The starting design was a nanobody that sat against helices and adjoining loops of a helix-turn-helix domain protein from Cyanobacteriota. Nothing was measured at the bench: all structures and effects on binding are model predictions.

Target: MLIYEAFHNTLKRYDISGKALARVAGVSESLVSQFRHGKKGVTDEMLDNLLQAMQKIAPGARKHFCSLVAGELVEGAGVENAIKEISAEDIPELLMAIARCCKSGESQVLQV

Starting nanobody: QVQLQESGGGLVQPGGSLRLSCAASGSTISNYVLGWYRQDPGKGRELVALIDPDGDADYAGSVKGRFTISRDNAKNTVYLEMSSLKPEDTAVYYCNAILPQGGGIPLTFWGQGTQVTVSS

Co-folded model of the target and the binder:
């Protein structure tokens, strides 16, 4: 599942409107709409900002997004298990971002 | 910072109605995204309804058509009108306020919760 598809599906799963997310994240509705429909990409920093806003609106949404992304990497496995099974050479910022997404928001066991 | 206090919870029969209120103090709520959440014992809090500063509301699918969120900025209060209540709606209900920070992590504030019990 592509990143923007996982983002879109997570918003729908948790009943989060693009307007509500844009307001909480401090970005335009156009940015949210173009990204969630695959019209434009976002930077890693913008994606993290959008996911943090999503988590504030709906606890558990960030974990759900991360599990959708990881589902393409390891069939049916949990996100943390998927990350542990992937070789380090395939893990630049994207896979590290997935590991951060799986954090519940209060635990910092995996950070330095 | 804003402080939130819920009221209006209680025991109601299936099919009944309740109105929850959340009074805010310490800050005006006009720029906040406001919400109602609920929590069963041993589970995480789930979104019930959300209302933005322009008055646009979003609802969880399980409550659409039965619950209405509204805000009264002059009274610094957000409401949840609940109708056609079911035993599955039994939970502690929490008021939530989110203040966007423009490029930073949004600030989030929670009330202490009010119990709603739907039982015959």
């Amino acid at each position: 599942m592509l990143i923007y598809e996982a983002f879109h599906n997570t918003l729908k799963r948790y009943d989060i409107s693009g307007k509500a997310l844009a307001r909480v994240a401090g970005v335009s509705e156009s940015l949210v709409s173009q990204f969630r429909h695959g019209k434009k990409g976002v930077t890693d920093e913008m994606l993290d900002n959008l996911l943090q806003a999503m988590q504030k609106i709906a606890p558990g949404a960030r974990k759900h997004f991360c599990s959708l992304v990881a589902g393409e990497l390891v069939e049916g496995a949990g996100v943390e298990n998927a990350i542990k099974e992937i070789s380090a050479e395939d893990i630049p910022e994207l896979l590290m971002a997935i590991a951060r997404c799986c954090k519940s928001g209060e635990s910092q066991v995996l950070q330095v | 910072q804003v402080q939130l206090q819920e009221s209006g919870g209680g025991l109601v029969q299936p099919g009944g109605s309740l109105r929850l209120s959340c009074a805010a103090s310490g800050s005006t709520i006009s720029n906040y995204v406001l919400g109602w959440y609920r929590q069963d014992p041993g589970k995480g809090r789930e979104l019930v309804a959300l209302i933005d500063p322009d008055g646009d509301a979003d609802y969880a699918g399980s409550v659409k058509g039965r619950f209405t969120i509204s805000r009264d900025n002059a009274k610094n209060t957000v409401y949840l009108e609940m109708s056609s209540l079911k035993p599955e709606d039994t939970a502690v209900y929490y008021c939530n306020a989110i203040l966007p920070q423009g490029g930073g992590i949004p600030l989030t504030f929670w009330g202490q919760g009010t119990q709603v019990t739907v039982s015959s």

Numbering runs sequentially along each chain. The binder's acidic CDR2 faced the target's Lys19 and Arg23, while Val33, Tyr37, Leu50 and Ile98 covered the target's hydrophobic Val24 and Ile57. CDR3 also reached the target's Gln52 and Lys56. All mutations below are in the binder.

The first mutant combined D52R and T108V. Asp52 had formed a salt bridge with the target's Lys19, and Thr108 had grazed its Lys56. The modelled interaction got much weaker, with no reliable pose. Arginine facing two basic side chains was a likely problem, though neither mutation was tested alone.

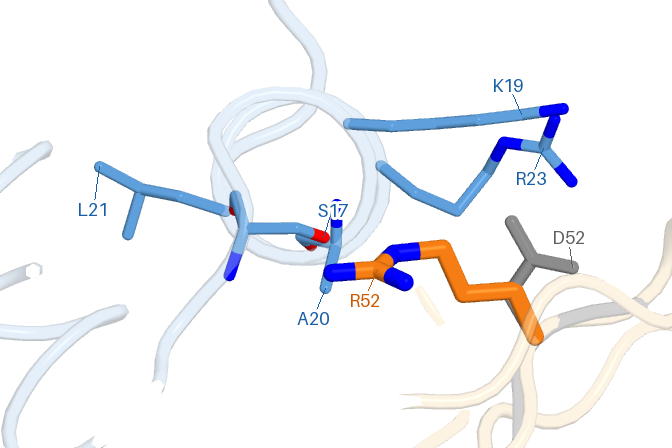
D52R overlaid on the earlier pose near Lys19 and Arg23, with the old side chain gray, the new one orange and target residues blue. Each close-up shows one of several predicted models, with close polar atoms joined by dashes; the text goes by what most predictions agree on, which may be fewer bonds.

P53Q and P100W replaced prolines resting on the target's Arg23 and Val24, respectively. The predicted effect was strongly negative, and the binder had no dependable placement. Lost loop rigidity or the bulk of tryptophan could have been responsible.

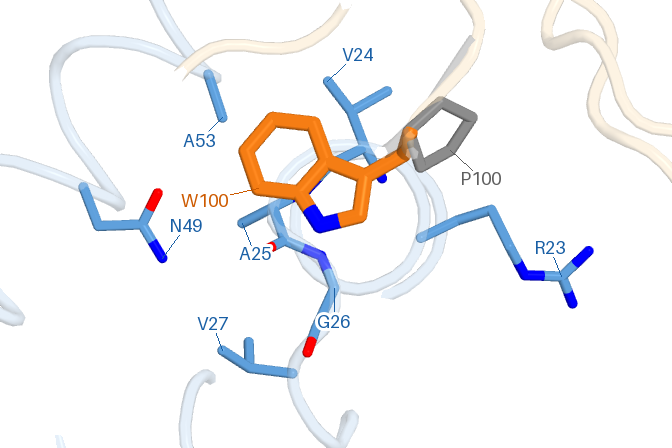
P100W overlaid on the earlier pose near target Arg23, Val24 and Gly26.

Next came L50Q, at a leucine touching the target's Ile57, and D52E, at the aspartate paired with Lys19. Together they were predicted to impair binding severely, leaving the pose uncertain. Keeping the charge was not enough, perhaps because glutamate reaches too far or glutamine suits a hydrophobic contact poorly.

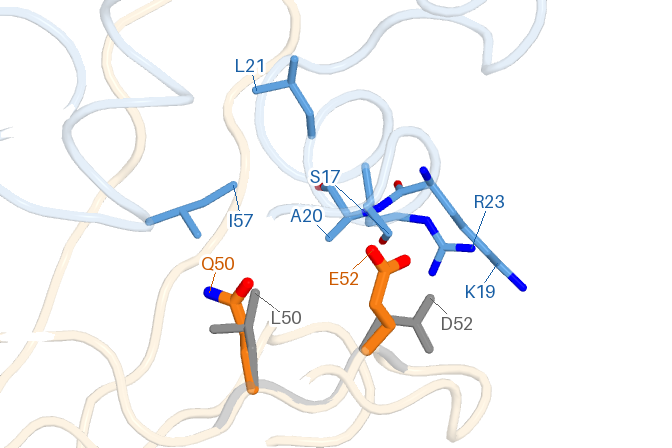
L50Q and D52E overlaid on the earlier pose near target Lys19, Arg23 and Ile57.

P53V and Y59F changed the proline against the target's Arg23 and a tyrosine skimming its Asp15. The modelled interaction got stronger, and this mutant became the template. Both new residues made only marginal contact. Thr108 settled against Lys56, but the Asp52–Lys19 and Asp54–Arg23 salt bridges disappeared, so the contacts do not readily explain the gain.

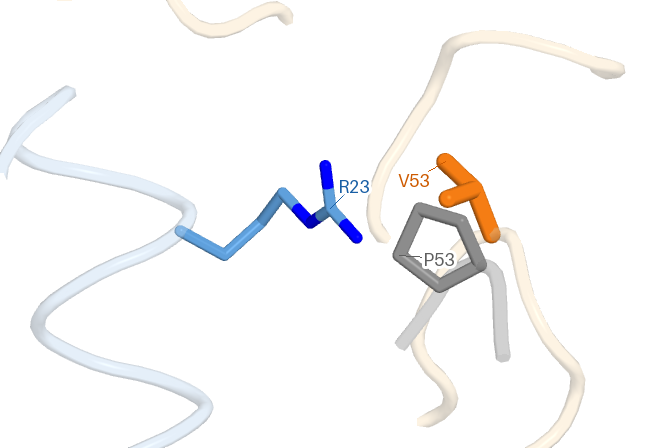
P53V beside target Arg23.

G102S altered a CDR3 glycine with no consistent target contact. It was predicted to improve binding and was carried forward. Serine made no lasting contact either, but may have helped by restricting a flexible loop.

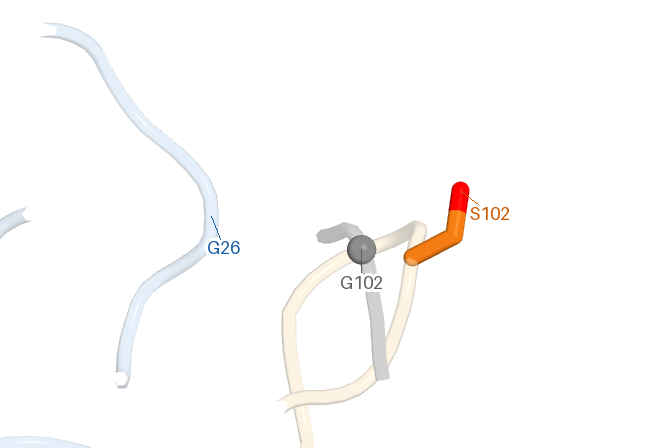
G102S near target Gly26.

T108A shortened the threonine now lying against the target's Lys56. The predicted effect was negative. Alanine still touched that lysine, and the binder's Ile98 gained contact with it, so any explanation is tentative: the smaller side chain may have fitted less snugly.

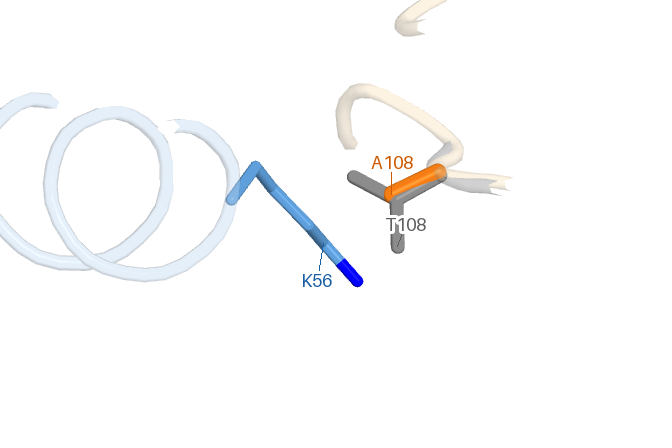
T108A by target Lys56, with the old binder overlaid on the new pose.

Q101N, I105D and T108P arrived together. Gln101 had brushed the target's Val24, Ile105 had rested on Gln52, and Thr108 on Lys56. The modelled interaction strengthened, making this the new template. Asn101 formed a backbone-to-backbone hydrogen bond with Val24 and touched Gly26, Asp105 grazed Lys56, and Pro108 lay against it. Ser102 now hydrogen-bonded to Lys56, Ile98 touched it, and Asp54 regained its bridge to Arg23, while Pro100 and Pro106 gave up packing contacts. CDR3 seemed to have resettled around Lys56, though no single mutation could take the credit.

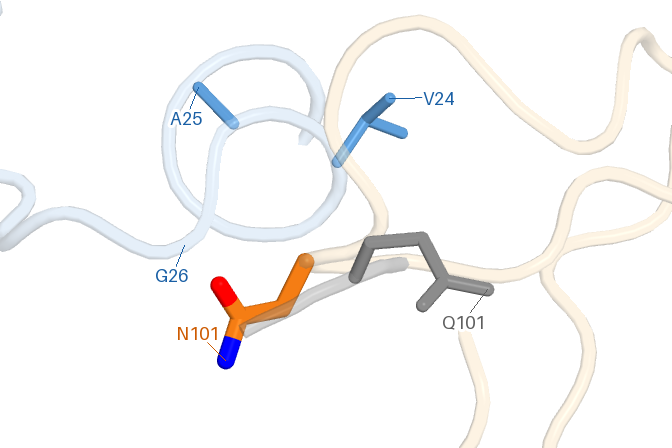
Q101N alongside target Val24, Ala25 and Gly26.

L99D, S102D and D105P all involved the target's Lys56, to which Ser102 was hydrogen-bonded and which the other two touched lightly. The predicted effect was heavily negative, with no trustworthy pose. Extra acid near a lysine can look attractive, but these changes may have disrupted the loop's shape.

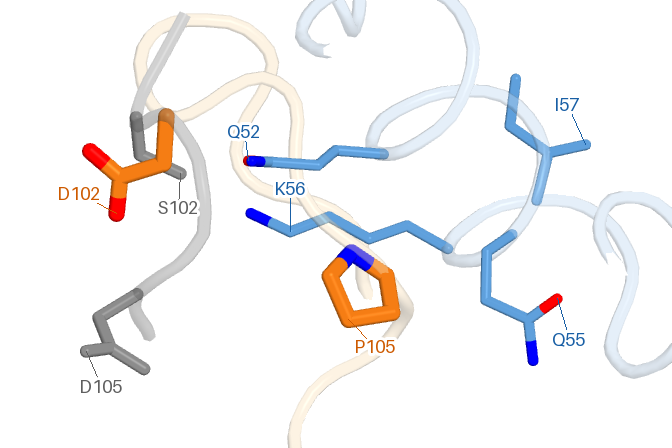
S102D and D105P overlaid on the earlier pose near target Gln52 and Lys56.

N101Q restored glutamine where asparagine contacted the target's Val24 and Gly26. This was predicted to impair binding. Both contacts survived, although the binder's Asp52 no longer lay against Arg23. The shorter amide evidently suited this template better, possibly because an extra methylene shifted the fit.

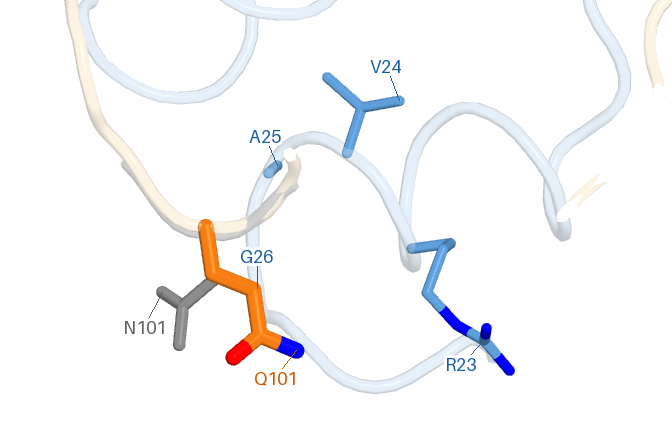
N101Q near target Arg23, Val24 and Gly26.

With L99T, a leucine at the fringe of the target's Lys56 became smaller and polar. The modelled interaction became far weaker. Thr99 made a backbone hydrogen bond to Lys56, and Asn101 traded Gly26 for the target's Ala25 and Asn49, while Asp52 and Pro100 lost packing against Arg23. Leucine probably supported the loop's shape, which new hydrogen bonds could not make up for.

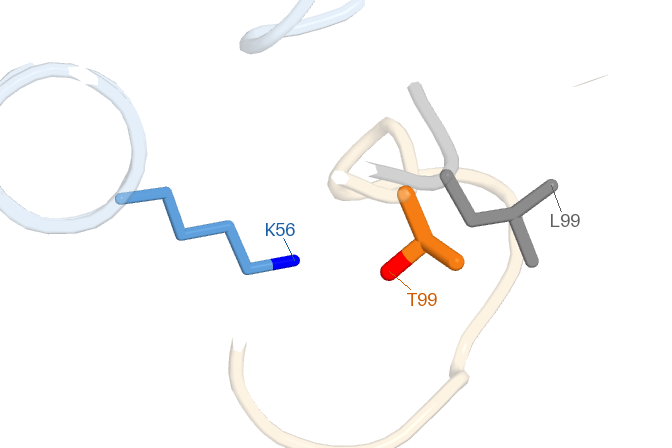
L99T beside target Lys56.

D54W and P108Y put aromatics in place of the aspartate bridging to the target's Arg23 and the proline against Lys56. The pair was predicted to impair binding badly, and no clear pose emerged. A lost charge pair and crowding were both plausible causes.

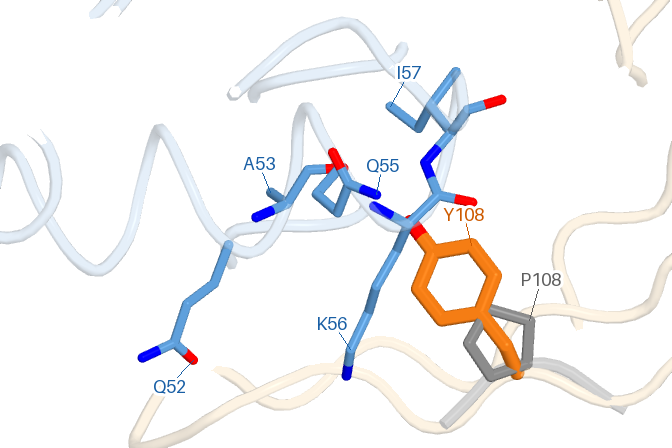
P108Y overlaid on the earlier pose near target Gln55, Lys56 and Ile57.

D54Y removed the same salt bridge, accompanied by N96W at an asparagine just reaching the target's Lys56. The predicted effect was again strongly negative, without a reliable placement. This fitted a need for acid at position 54, although the tryptophan could also have been at fault.

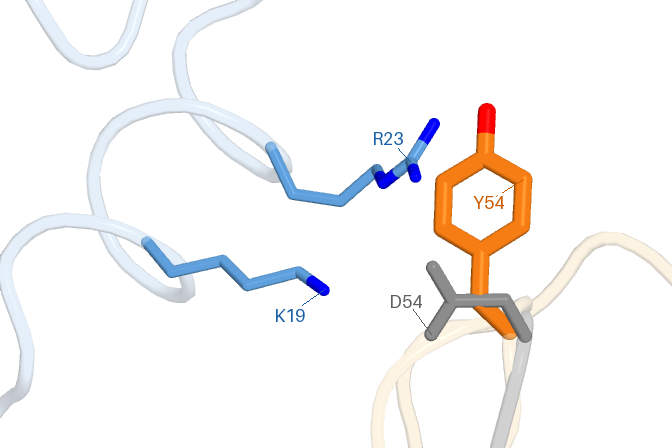
D54Y overlaid on the earlier pose near target Lys19 and Arg23.

P108R changed only the proline against the target's Lys56. The modelled interaction weakened sharply. Arginine kept that contact and hydrogen-bonded to the backbone of Gln55 and Lys56, but the Asp54–Arg23 bridge and the Ser102–Lys56 hydrogen bond were lost, and Asn101 moved from Gly26 to Ala25. A long cation beside the lysine may have displaced the surrounding network.

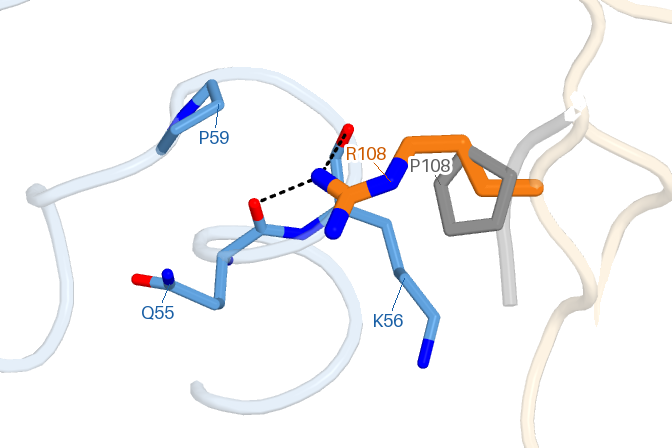
P108R near target Gln55, Lys56 and Pro59.

P106S replaced a proline whose backbone hydrogen-bonded to the target's Lys56. Predicted binding was essentially unchanged, and the template stayed. Serine kept the bond, suggesting that the backbone mattered more here than the ring.

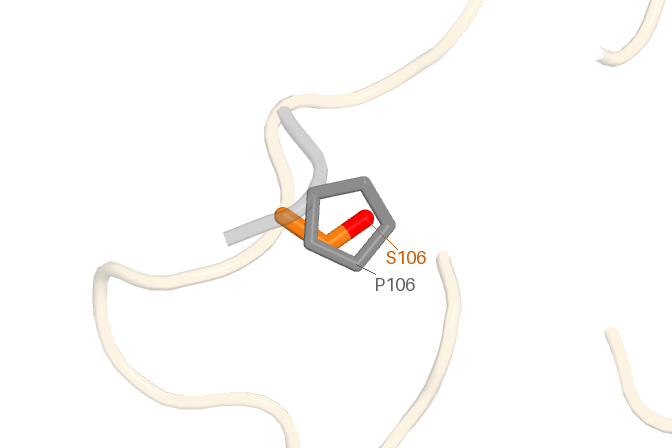
P106S, with no target residue close enough to draw.

F59H swapped a phenylalanine that had no persistent target contact. The predicted effect was neutral, so phenylalanine was retained. Histidine also stayed clear of the target, which probably explained the tolerance.

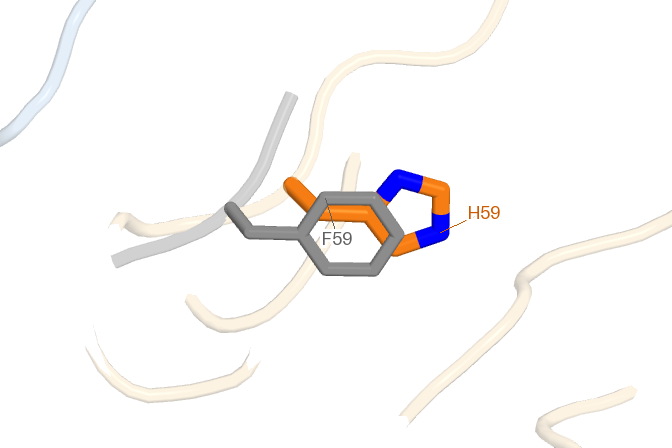
F59H, with no target residue within drawing range.

V53P, G103S and P108D were combined. Val53 had skimmed the target's Arg23, Gly103 had made a backbone hydrogen bond to Lys56, and Pro108 had rested on that lysine. The modelled interaction got much weaker and the pose became uncertain. Replacing both a glycine and a proline may have distorted CDR3, but the contributions could not be separated.

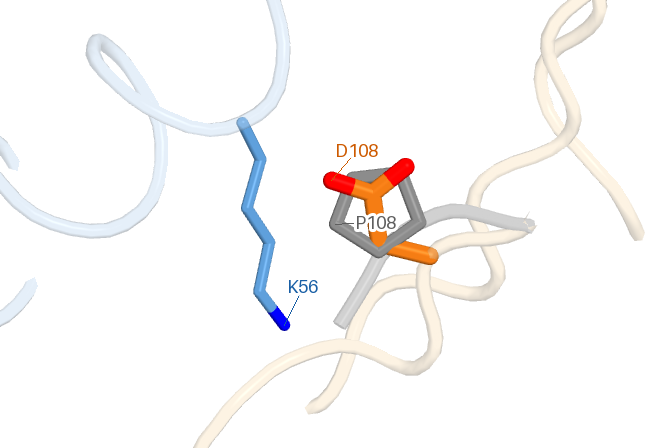
P108D overlaid on the earlier pose beside target Lys56.

D52K and G104L changed an aspartate by now salt-bridged to the target's Arg23 and a glycine whose backbone bonded to Gln52. They were predicted to impair binding greatly, with no convincing pose. Charge repulsion was a likely contributor, and leucine may also have strained the turn.

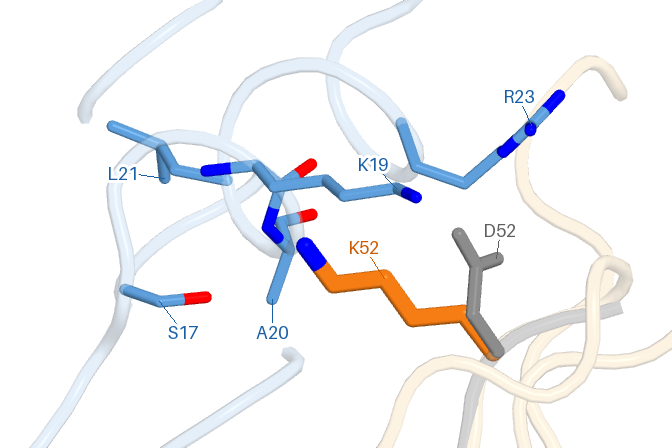
D52K overlaid on the earlier pose near target Lys19 and Arg23.

V33D, G103W and P106Y altered the valine against the target's Val24 and two residues with backbone bonds to Lys56. The predicted effect was very negative, and the binder found no dependable position. Burying a charge against valine or crowding the loop with aromatics could each account for it.

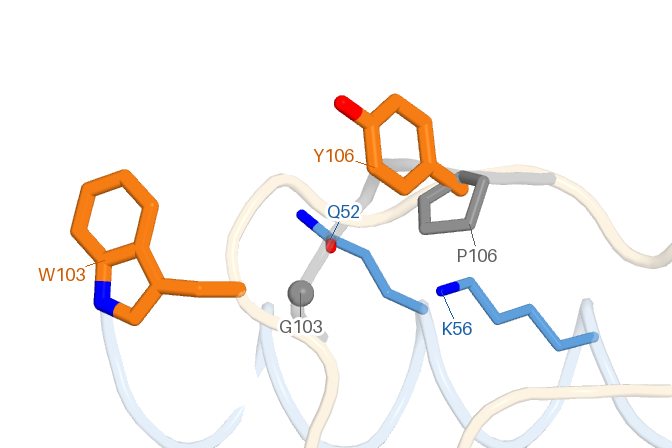
G103W and P106Y overlaid on the earlier pose near target Gln52 and Lys56.

The best design overall carried P53V, Y59F, Q101N, G102S, I105D and T108P. Its modelled interaction was far stronger than the starting design's, and its interface was confidently predicted.

Final nanobody: QVQLQESGGGLVQPGGSLRLSCAASGSTISNYVLGWYRQDPGKGRELVALIDVDGDADFAGSVKGRFTISRDNAKNTVYLEMSSLKPEDTAVYYCNAILPNSGGDPLPFWGQGTQVTVSS

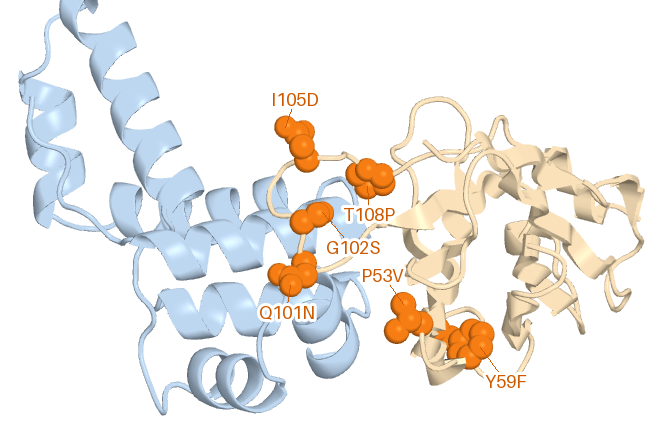
The final complex, with the target pale blue, the binder pale orange and side chains that differ from the start as orange spheres.

For this target, the predictions favored an acidic CDR2, with Asp52 and Asp54 facing the target's Arg23, Asp56 pairing with Lys19, and Asp58 hydrogen-bonding to Ser17. Beside it, they favored hydrophobic cover for the target's Val24, Ile57 and Pro59, supplied by Val33, Ile98, Tyr37 and Trp110.

In CDR3 they favored Leu99, probably as a support, the short amide of Asn101 by the target's Val24 and Gly26, and compact residues around Lys56. Ser102 and the backbones of Gly103 and Pro106 hydrogen-bonded to that lysine, Pro108 rested against it, and Gly104 bonded to Gln52. Position 59 tolerated histidine and position 106 serine.

The clearest mutations to avoid were threonine at 99 and arginine at 108, both of which added hydrogen bonds yet greatly weakened the modelled interaction. Positive charge at 52, loss of the acid at 54 and bulky aromatics in CDR3 also looked unfavorable, though that evidence came only from combined mutations.